# Editing a minibinder against a Chitinophagaceae response regulator

Our target is a DNA-binding response regulator from Chitinophagaceae.

Target sequence: MKIKSILLADDHSIVRKGLRIIISDMLGFNDLEEVENCNMLMAALKKRSYTHLVLDMVLPDGHCIEVLPNIKSLYPDLIIAVFSQQEPSPYLSLLAQYGIKKFITKSSPEPVVINGLTDFLNEHKCDLYDGSVKQTPFDTLAQRELEVLHYLLIGNKPGDIANKLNISPQTVHTYTQRIMTKTNTENMVQLQRLAIVCGFINNRYY

Starting binder: MTLETIRAAQARYERWRRENGDDPEKAAALVEAFETDDEEILARIGKDFVDPEDRKLGIVAAFLYDLRARRRRRR

A model of the two together, with the target as the first chain:
């Protein structure tokens, strides 16, 4: 019998409550702990061992792309699923490289959500993502370009990006130009508008 | 707990939401009552969810209702 210890990271109470009952009462896994943000997530991982992590893509203090490299470095055997309000594009390949085993969107039909969790927790062979992957101009971006793209889209300046990725500001500039060439955009305004049109960020202010 | 019982609970919860004006404050109170076994609140607004197994199914139904609402708000 395989022992599983599951950590659930999500800042929405009803999501944690619903998932706990499904995981325990339907799927039979009773060693479940919950955290609500990235800081609590990292503290919990340091405090004890877990076999599985169900991680919200966006938490109040950070995006999963920002923390996953450190988690994989420190806990390479941790099996990770992302459970996200947002669609995975353009980051699905980047998440796979960070070792994510399953991506489930919160907007998926209920059977897809439940079956995705079942496959993940029983470690069944399955596709990383069961939904449709929209083709976008961002599909040709390499791993480092996707990392830079993430920070550009959330409004970081080149110096901050250089610090976060531990690269030079000149290297950030080089990646930014490659992104713009590959997406056929000429400036940050065009890049952000393209991201809105592709659905990567909400058009709340446009 | 099975997919069939979850579907039945979804139908009961969706009916309850409609009958209570889809009011988020009432929905939050119902979920809290499910968790705390608040028989006074359950008697007034949650009578279809009196059995303890129905309360767990009620929480799952509320969760799935929240996911469906997110789908509508996405675009």
């Amino acid at each position: 019998m395989k022992i599983k210890s599951i950590l659930l990271a999500d800042d929405h109470s009803i999501v944690r409550k619903g998932l706990r009952i499904i995981i325990s009462d339907m799927l039979g896994f009773n060693d479940l702990e919950e955290v609500e943000n990235c800081n609590m997530l990292m503290a919990a991982l340091k405090k004890r061992s877990y076999t599985h992590l169900v991680l919200d893509m966006v938490l109040p203090d950070g995006h999963c792309i920002e923390v996953l490299p450190n988690i994989k470095s420190l806990y390479p055997d941790l099996i990770i699923a992302v459970f996200s309000q947002q669609e995975p594009s353009p980051y699905l390949s980047l998440l796979a490289q960070y070792g994510i085993k399953k991506f489930i969107t919160k907007s998926s039909p209920e059977p897809v959500v439940i079956n995705g969790l079942t496959d993940f927790l029983n470690e069944h062979k399955c596709d990383l993502y069961d939904g449709s992957v929209k083709q976008t101009p961002f599909d040709t971006l390499a791993q480092r370009e996707l990392e830079v793209l993430h920070y550009l889209l959330i409004g970081n300046k080149p110096g901050d990006i250089a610090n976060k990725l531990n690269i030079s500001p000149q290297t950030v500039h080089t990646y930014t130009q490659r992104i713009m060439t590959k997406t056929n955009t000429e400036n940050m305004v065009q890049l952000q508008r393209l991201a809105i049109v592709c659905g990567f960020i909400n058009n709340r202010y446009y | 707990m099975t997919l069939e019982t979850i579907r039945a609970a979804q139908a009961r919860y969706e009916r309850w939401r409609r009958e209570n004006g889809d009011d988020p404050e009432k929905a939050a109170a119902l979920v809290e009552a499910f968790e705390t076994d608040d028989e006074e609140i359950l008697a007034r607004i949650g009578k279809d969810f009196v059995d303890p197994e129905d309360r767990k199914l009620g929480i799952v139904a509320a969760f799935l209702y929240d996911l469906r609402a997110r789908r509508r708000r996405r675009r």

Every structure and binding change we discuss comes from a computer's assessment of predicted interfaces, and none is measured.

## 1. Position 71

We begin in the binder's fourth helix, with R to L at position 71. This variant is predicted to bind far less tightly than the starting sequence, which remains our working design. R71 hydrogen-bonds to the backbone of target S107, while the variant has no reliable placement. Perhaps a branched, greasy side chain sits badly against this polar loop.

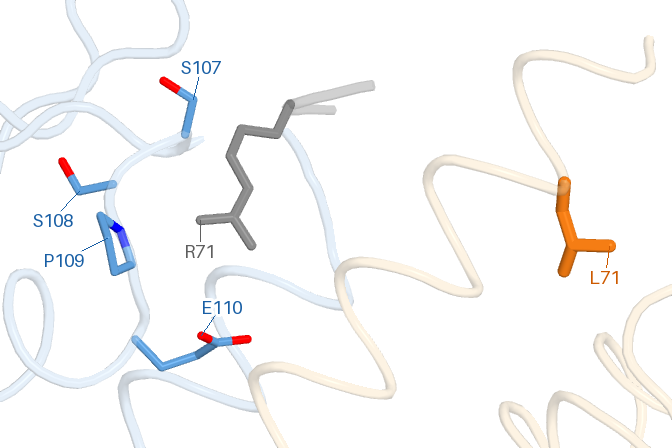
R to L at position 71, overlaid on the earlier pose near target S107 and E110, with the old side chain gray, the new one orange and target residues blue. Dashes in these pictures mark polar contacts in a single prediction; some don't hold up in repeat predictions, and the text doesn't count them.

## 2. Position 63

With F to Y at position 63, the binder is predicted to fall far behind the working design. F63 nestles among target I14, V15, G18, L19, I22 and F83, a nonpolar pocket. The variant finds no dependable pose, and we might infer that tyrosine's hydroxyl has neither room nor a partner there.

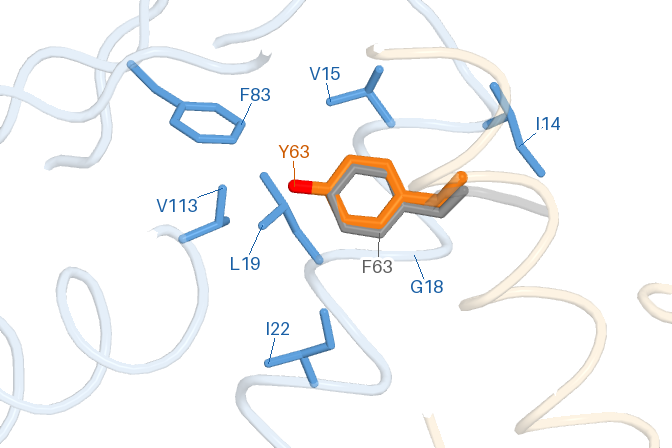
F to Y at position 63, among target I14, V15, G18, L19, I22 and F83.

## 3. Position 63

As for F to W at position 63, predicted binding ends up much worse. Tryptophan touches the same pocket residues, while binder D66 loses target I14 and binder E35 gains a hydrogen bond to its backbone. The larger ring may crowd the pocket, though the contacts alone don't show that.

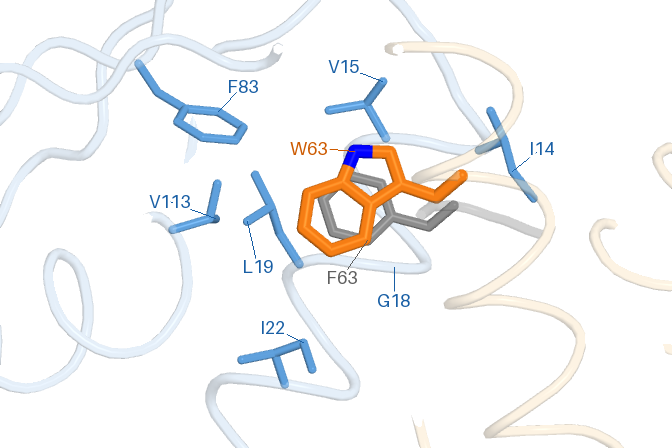
F to W at position 63, beside target I14, G18, I22 and F83.

## 4. Position 60

Now take V to Q at position 60. By itself, this edit is expected to weaken binding greatly. Valine rests against target I21 and I22, and with glutamine the model cannot settle on a complex. A longer, polar side chain is presumably a poor partner for those isoleucines.

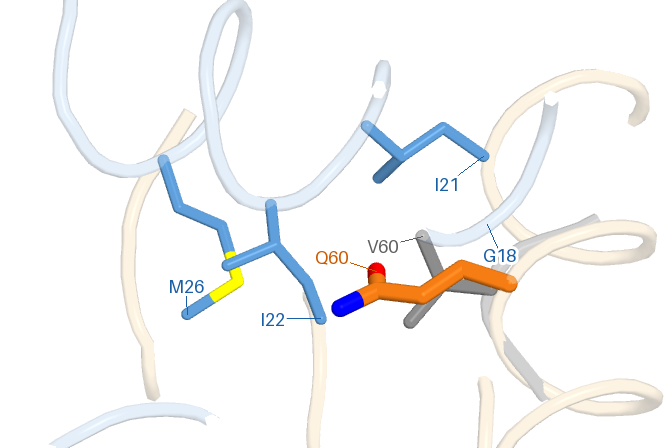
V to Q at position 60, facing target G18, I21, I22 and M26.

## 5. Positions 35, 59 and 63

Here we combine E to K at position 35, I to M at position 59 and F to L at position 63. The binder appears, in the model, to underperform the working design badly. K35 gives up a salt bridge with target K17, though it hydrogen-bonds to S13. M59 adds contact with target I14, while L63 no longer reaches I22 or F83. We can't single out a culprit.

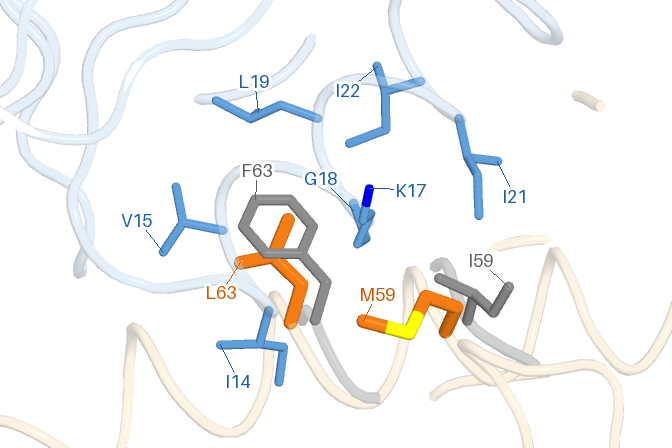
F to L at position 63 and I to M at position 59, against target I14, K17, G18 and I21.

## 6. Positions 35, 60 and 62

With E to Y at position 35, V to L at position 60 and A to W at position 62, expected binding ends up far worse. The original residues meet the target at K17, at I21 and I22, and at I14, respectively. Every replacement is bulkier, so crowding could explain why no trustworthy pose emerges.

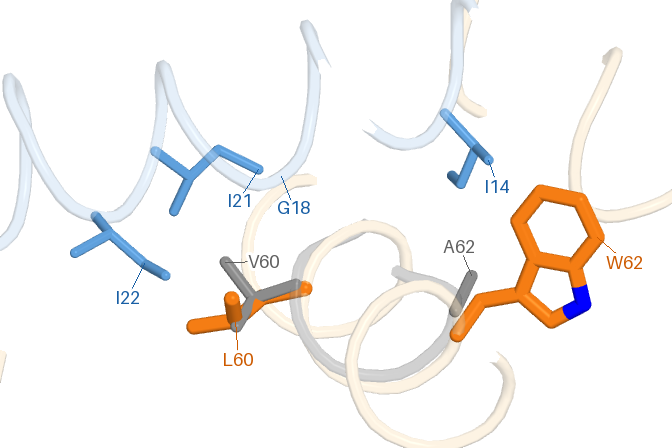
V to L at position 60 and A to W at position 62, near target I14, I21 and I22.

## 7. Position 63

Next comes F to M at position 63. On its own, this variant is predicted to bind more tightly, and it becomes the working design. Methionine keeps target I14, V15, G18 and L19 but lets go of I22 and F83, and binder L67 gains a backbone hydrogen bond to target Q85.

Leucine touched those same pocket residues, in a design carrying other edits, so contacts alone don't explain the gain. Plausibly, a flexible, unbranched chain fits more comfortably than a rigid ring.

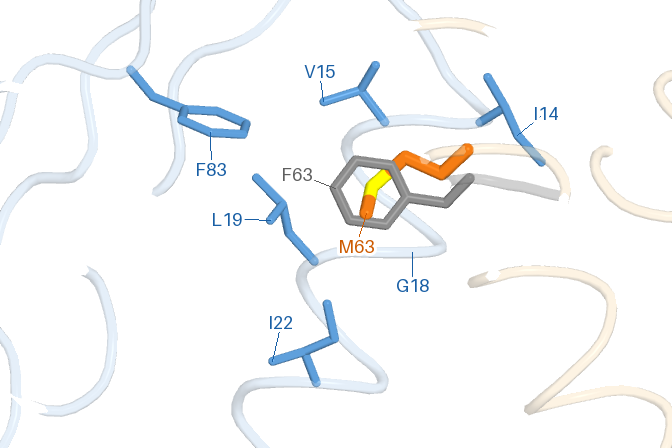
F to M at position 63, with target I14, V15, G18, L19, I22 and F83.

## 8. Positions 7, 56 and 59

With R to K at position 7, K to H at position 56 and I to R at position 59, the binder is predicted to trail far behind. Before, binder R7 and K56 form salt bridges with target E110 and D25, and I59 lies against target K17 and I21. Afterward, the placement is uncertain. Histidine may not sustain the bridge, and arginine could be repelled by K17.

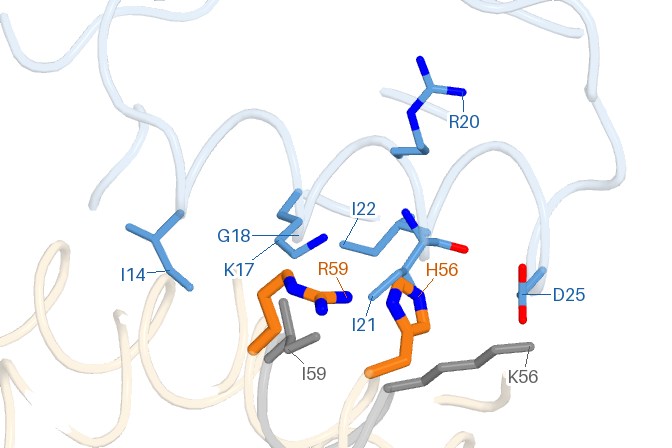
I to R at position 59 and K to H at position 56, overlaid on the earlier pose by target K17, I21 and D25.

## 9. Positions 34, 56 and 68

As for F to Y at position 34, K to E at position 56 and R to Q at position 68, modelled binding drops steeply. No convincing complex results. Binder F34 and R68 only graze the target beforehand, so suspicion falls on E56, which would put an acid beside target D25. That edit isn't isolated, though.

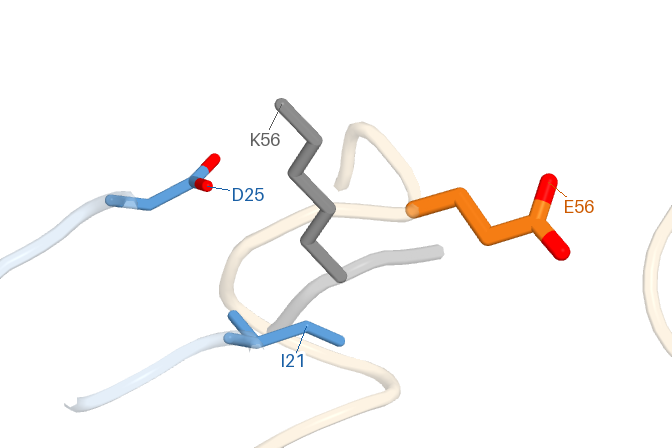
K to E at position 56, overlaid on the earlier pose beside target I21 and D25.

## 10. Positions 31, 63 and 70

We now make V to A at position 31, M to F at position 63 and R to S at position 70. This variant is expected to bind far less tightly, and its pose is unresolved. Binder V31 covers target I14, and R70 reaches target H12 and Q85. Shortening both probably sacrifices those contacts, while position 63 regains the less favored ring.

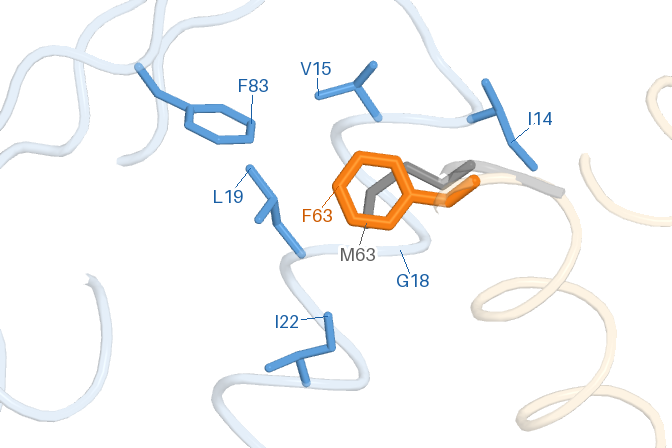
M to F at position 63, among target I14, V15, L19 and F83.

## 11. Positions 7, 35 and 64

With R to E at position 7, E to Y at position 35 and L to H at position 64, the binder appears in the prediction to underperform the working design. E7 loses the salt bridge to target E110. Y35 leans on target I14 and K17 but drops the hydrogen bond to I14's backbone, and H64 stays beside E110, adding P109. Lost polar interactions may contribute.

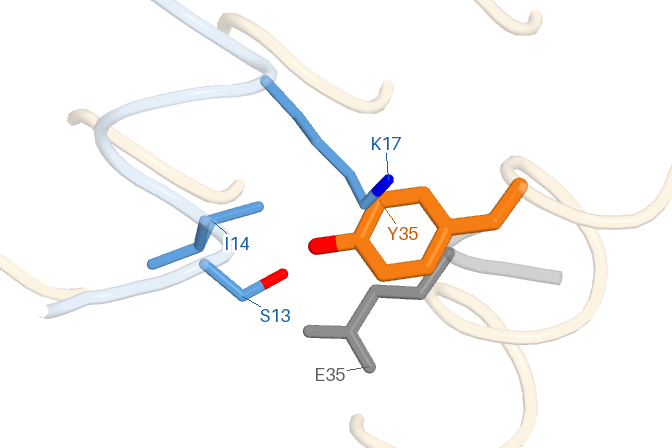
E to Y at position 35, near target S13, I14 and K17, with the old binder overlaid on the new pose.

## 12. Positions 45, 64 and 67

As for I to L at position 45, L to F at position 64 and L to F at position 67, predicted binding ends up better. All three go into the working design.

Position 45 stays out of steady contact. F64 extends beyond target E110 to I22 and V113, and F67 adds target V15 and F83 while keeping K106 and Q85. Notice that the rings cover I22 and F83, which M63 had released. That may be the benefit, though no edit earns individual credit. Meanwhile, binder R7 loses its bridge to E110, and binder Q10 hydrogen-bonds there instead.

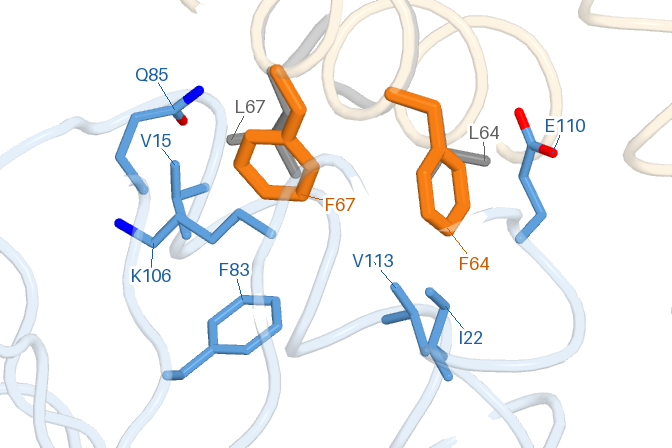
L to F at positions 64 and 67, against target V15, I22, F83, K106 and V113.

## 13. Positions 7, 56 and 64

Consider R to M at position 7, K to Y at position 56 and F to N at position 64. This variant is predicted to bind much more weakly, and the model can't place it with assurance. Binder R7 had touched target P111. Y56 cannot form a salt bridge with target D25, and small, polar N64 seems a poor cover for target I22 and V113.

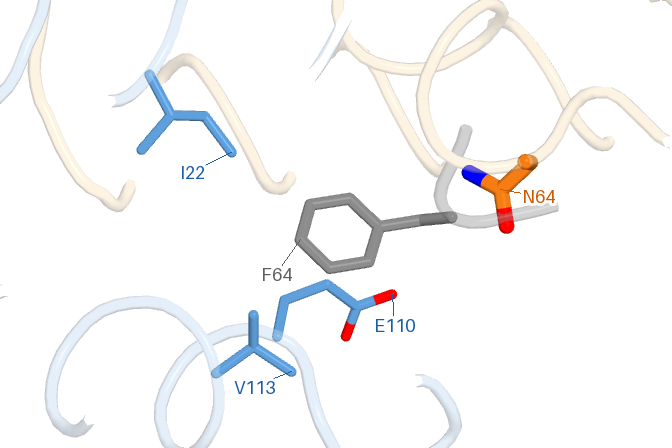
F to N at position 64, overlaid on the earlier pose near target I22, E110 and V113.

## 14. Positions 68, 71 and 75

With R to Y at position 68, R to H at position 71 and R to Q at position 75, the binder is expected to roughly match the working design. Y68 trades a salt bridge with target E110 for hydrogen bonds to E110 and the S108 backbone. H71 hydrogen-bonds to target S107, and position 75 has no lasting contact either way. The exchanges may balance out, and we carry none forward.

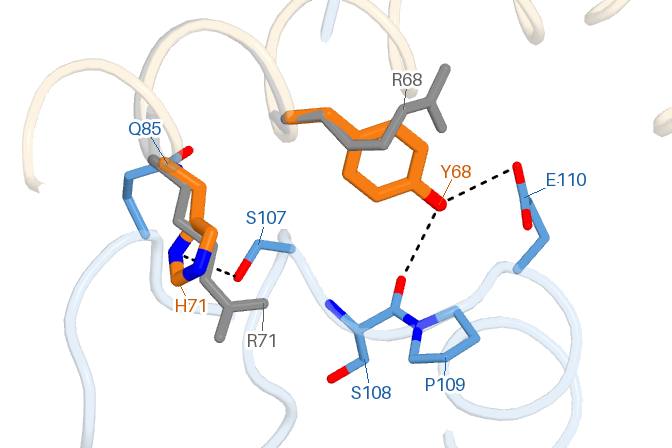
R to Y at position 68 and R to H at position 71, beside target S107, S108 and E110.

## 15. Positions 13, 35 and 71

As for Y to H at position 13, E to I at position 35 and R to A at position 71, computed binding improves, so this becomes the working design. Binder position 13 has no steady contact, I35 swaps the salt bridge with target K17 for contact with S13, and A71 merely brushes target Q85 and S107. These contacts don't explain the gain. They do suggest that leucine's trouble at 71 went beyond losing arginine.

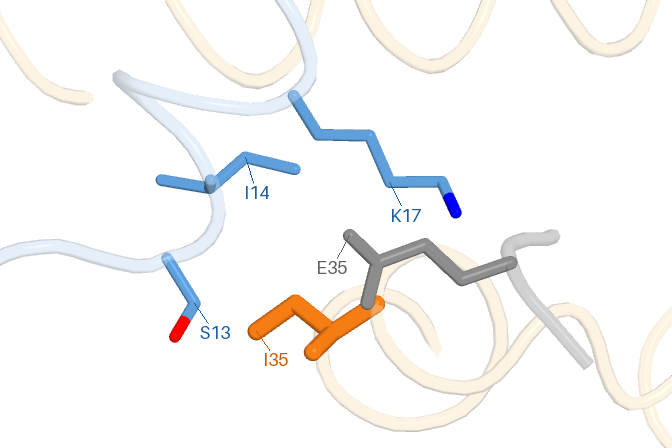
E to I at position 35, near target S13, I14 and K17, with the old binder overlaid on the new pose.

## 16. Positions 6, 60 and 74

Now we have I to L at position 6, V to A at position 60 and R to H at position 74. The variant is predicted to bind less tightly than the working design. L6 loosens contact with target M26, A60 loses target I21 and scarcely reaches I22, and position 74 remains peripheral. Binder F64 also leaves I22, so thinner nonpolar packing is a reasonable suspect.

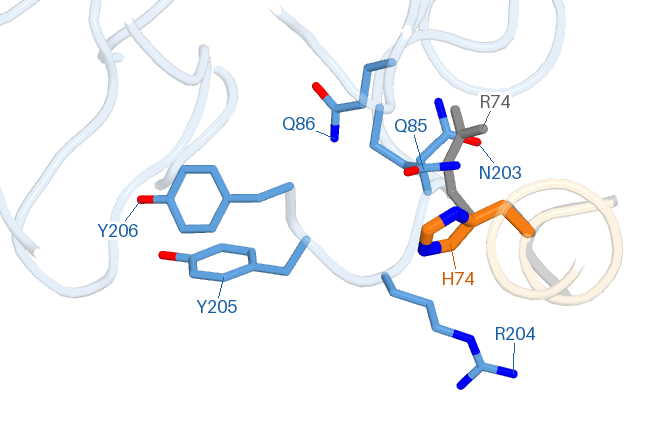
R to H at position 74, near target Q85, Q86 and R204.

## 17. Position 64

With F to Y at position 64, the binder is predicted to lag far behind the working design. Tyrosine keeps target E110 and V113 but loses I22, and binder Q10 slips off E110. Just a hydroxyl has been added, which suggests that the ring's tip needs to stay nonpolar.

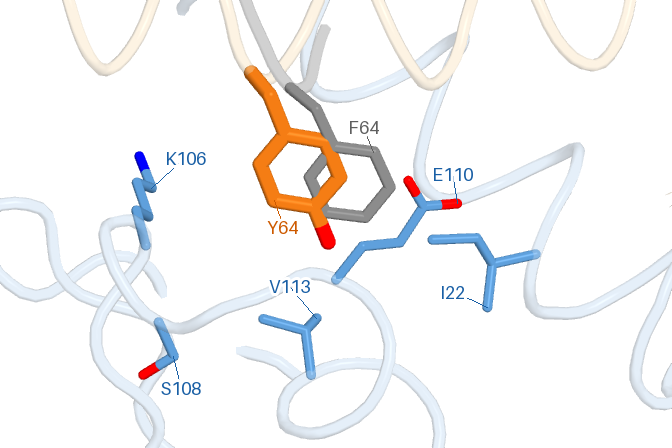
F to Y at position 64, with target I22, K106, E110 and V113.

## 18. Positions 64, 67 and 70

As for F to S at position 64, F to R at position 67 and R to L at position 70, predicted binding ends up far worse. The binder shifts on the target. S64 abandons target I22 and V113, R67 leaves target V15, F83 and K106 for H12, and L70 loses target Q85. Removing both rings may undo the packing that holds this helix in place.

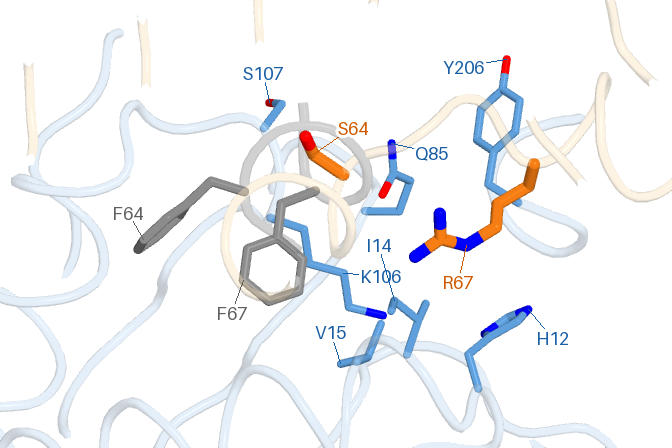
F to R at position 67 and F to S at position 64, near target H12, V15, Q85 and K106, with the old binder overlaid on the new pose.

## What this target wants

The best overall is design 15, which accumulates the edits of designs 7, 12 and 15. It has a confidently modelled interface and is predicted to bind far better than the starting binder.

Final binder: MTLETIRAAQARHERWRRENGDDPEKAAALVEAFITDDEEILARLGKDFVDPEDRKLGIVAAMFYDFRARARRRR

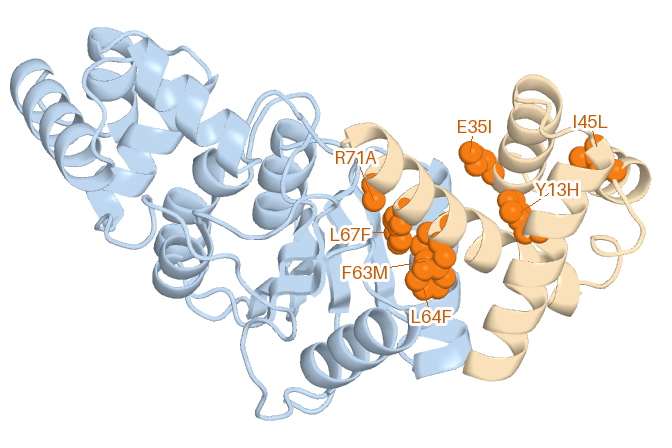
The final complex, with the target pale blue, the binder pale orange and side chains that differ from the start as orange spheres.

The predictions favor a closely fitted nonpolar face on the binder's fourth helix. At 63, they prefer flexible methionine against target V15, G18 and L19. They keep valine at 60, against target I21 and I22. They also favor phenylalanine at 64, over target I22 and V113, and at 67, over target V15 and F83, although those rings arrive together.

Around that core, the favored binder keeps I59 on target I21, K56 paired with target D25 and R70 beside target Q85, on evidence from combined edits only. The salt bridge from position 35 and the arginine at 71 both seem dispensable.

Single edits give the clearest predicted warnings: avoid tyrosine or tryptophan at 63, tyrosine at 64, glutamine at 60 and leucine at 71.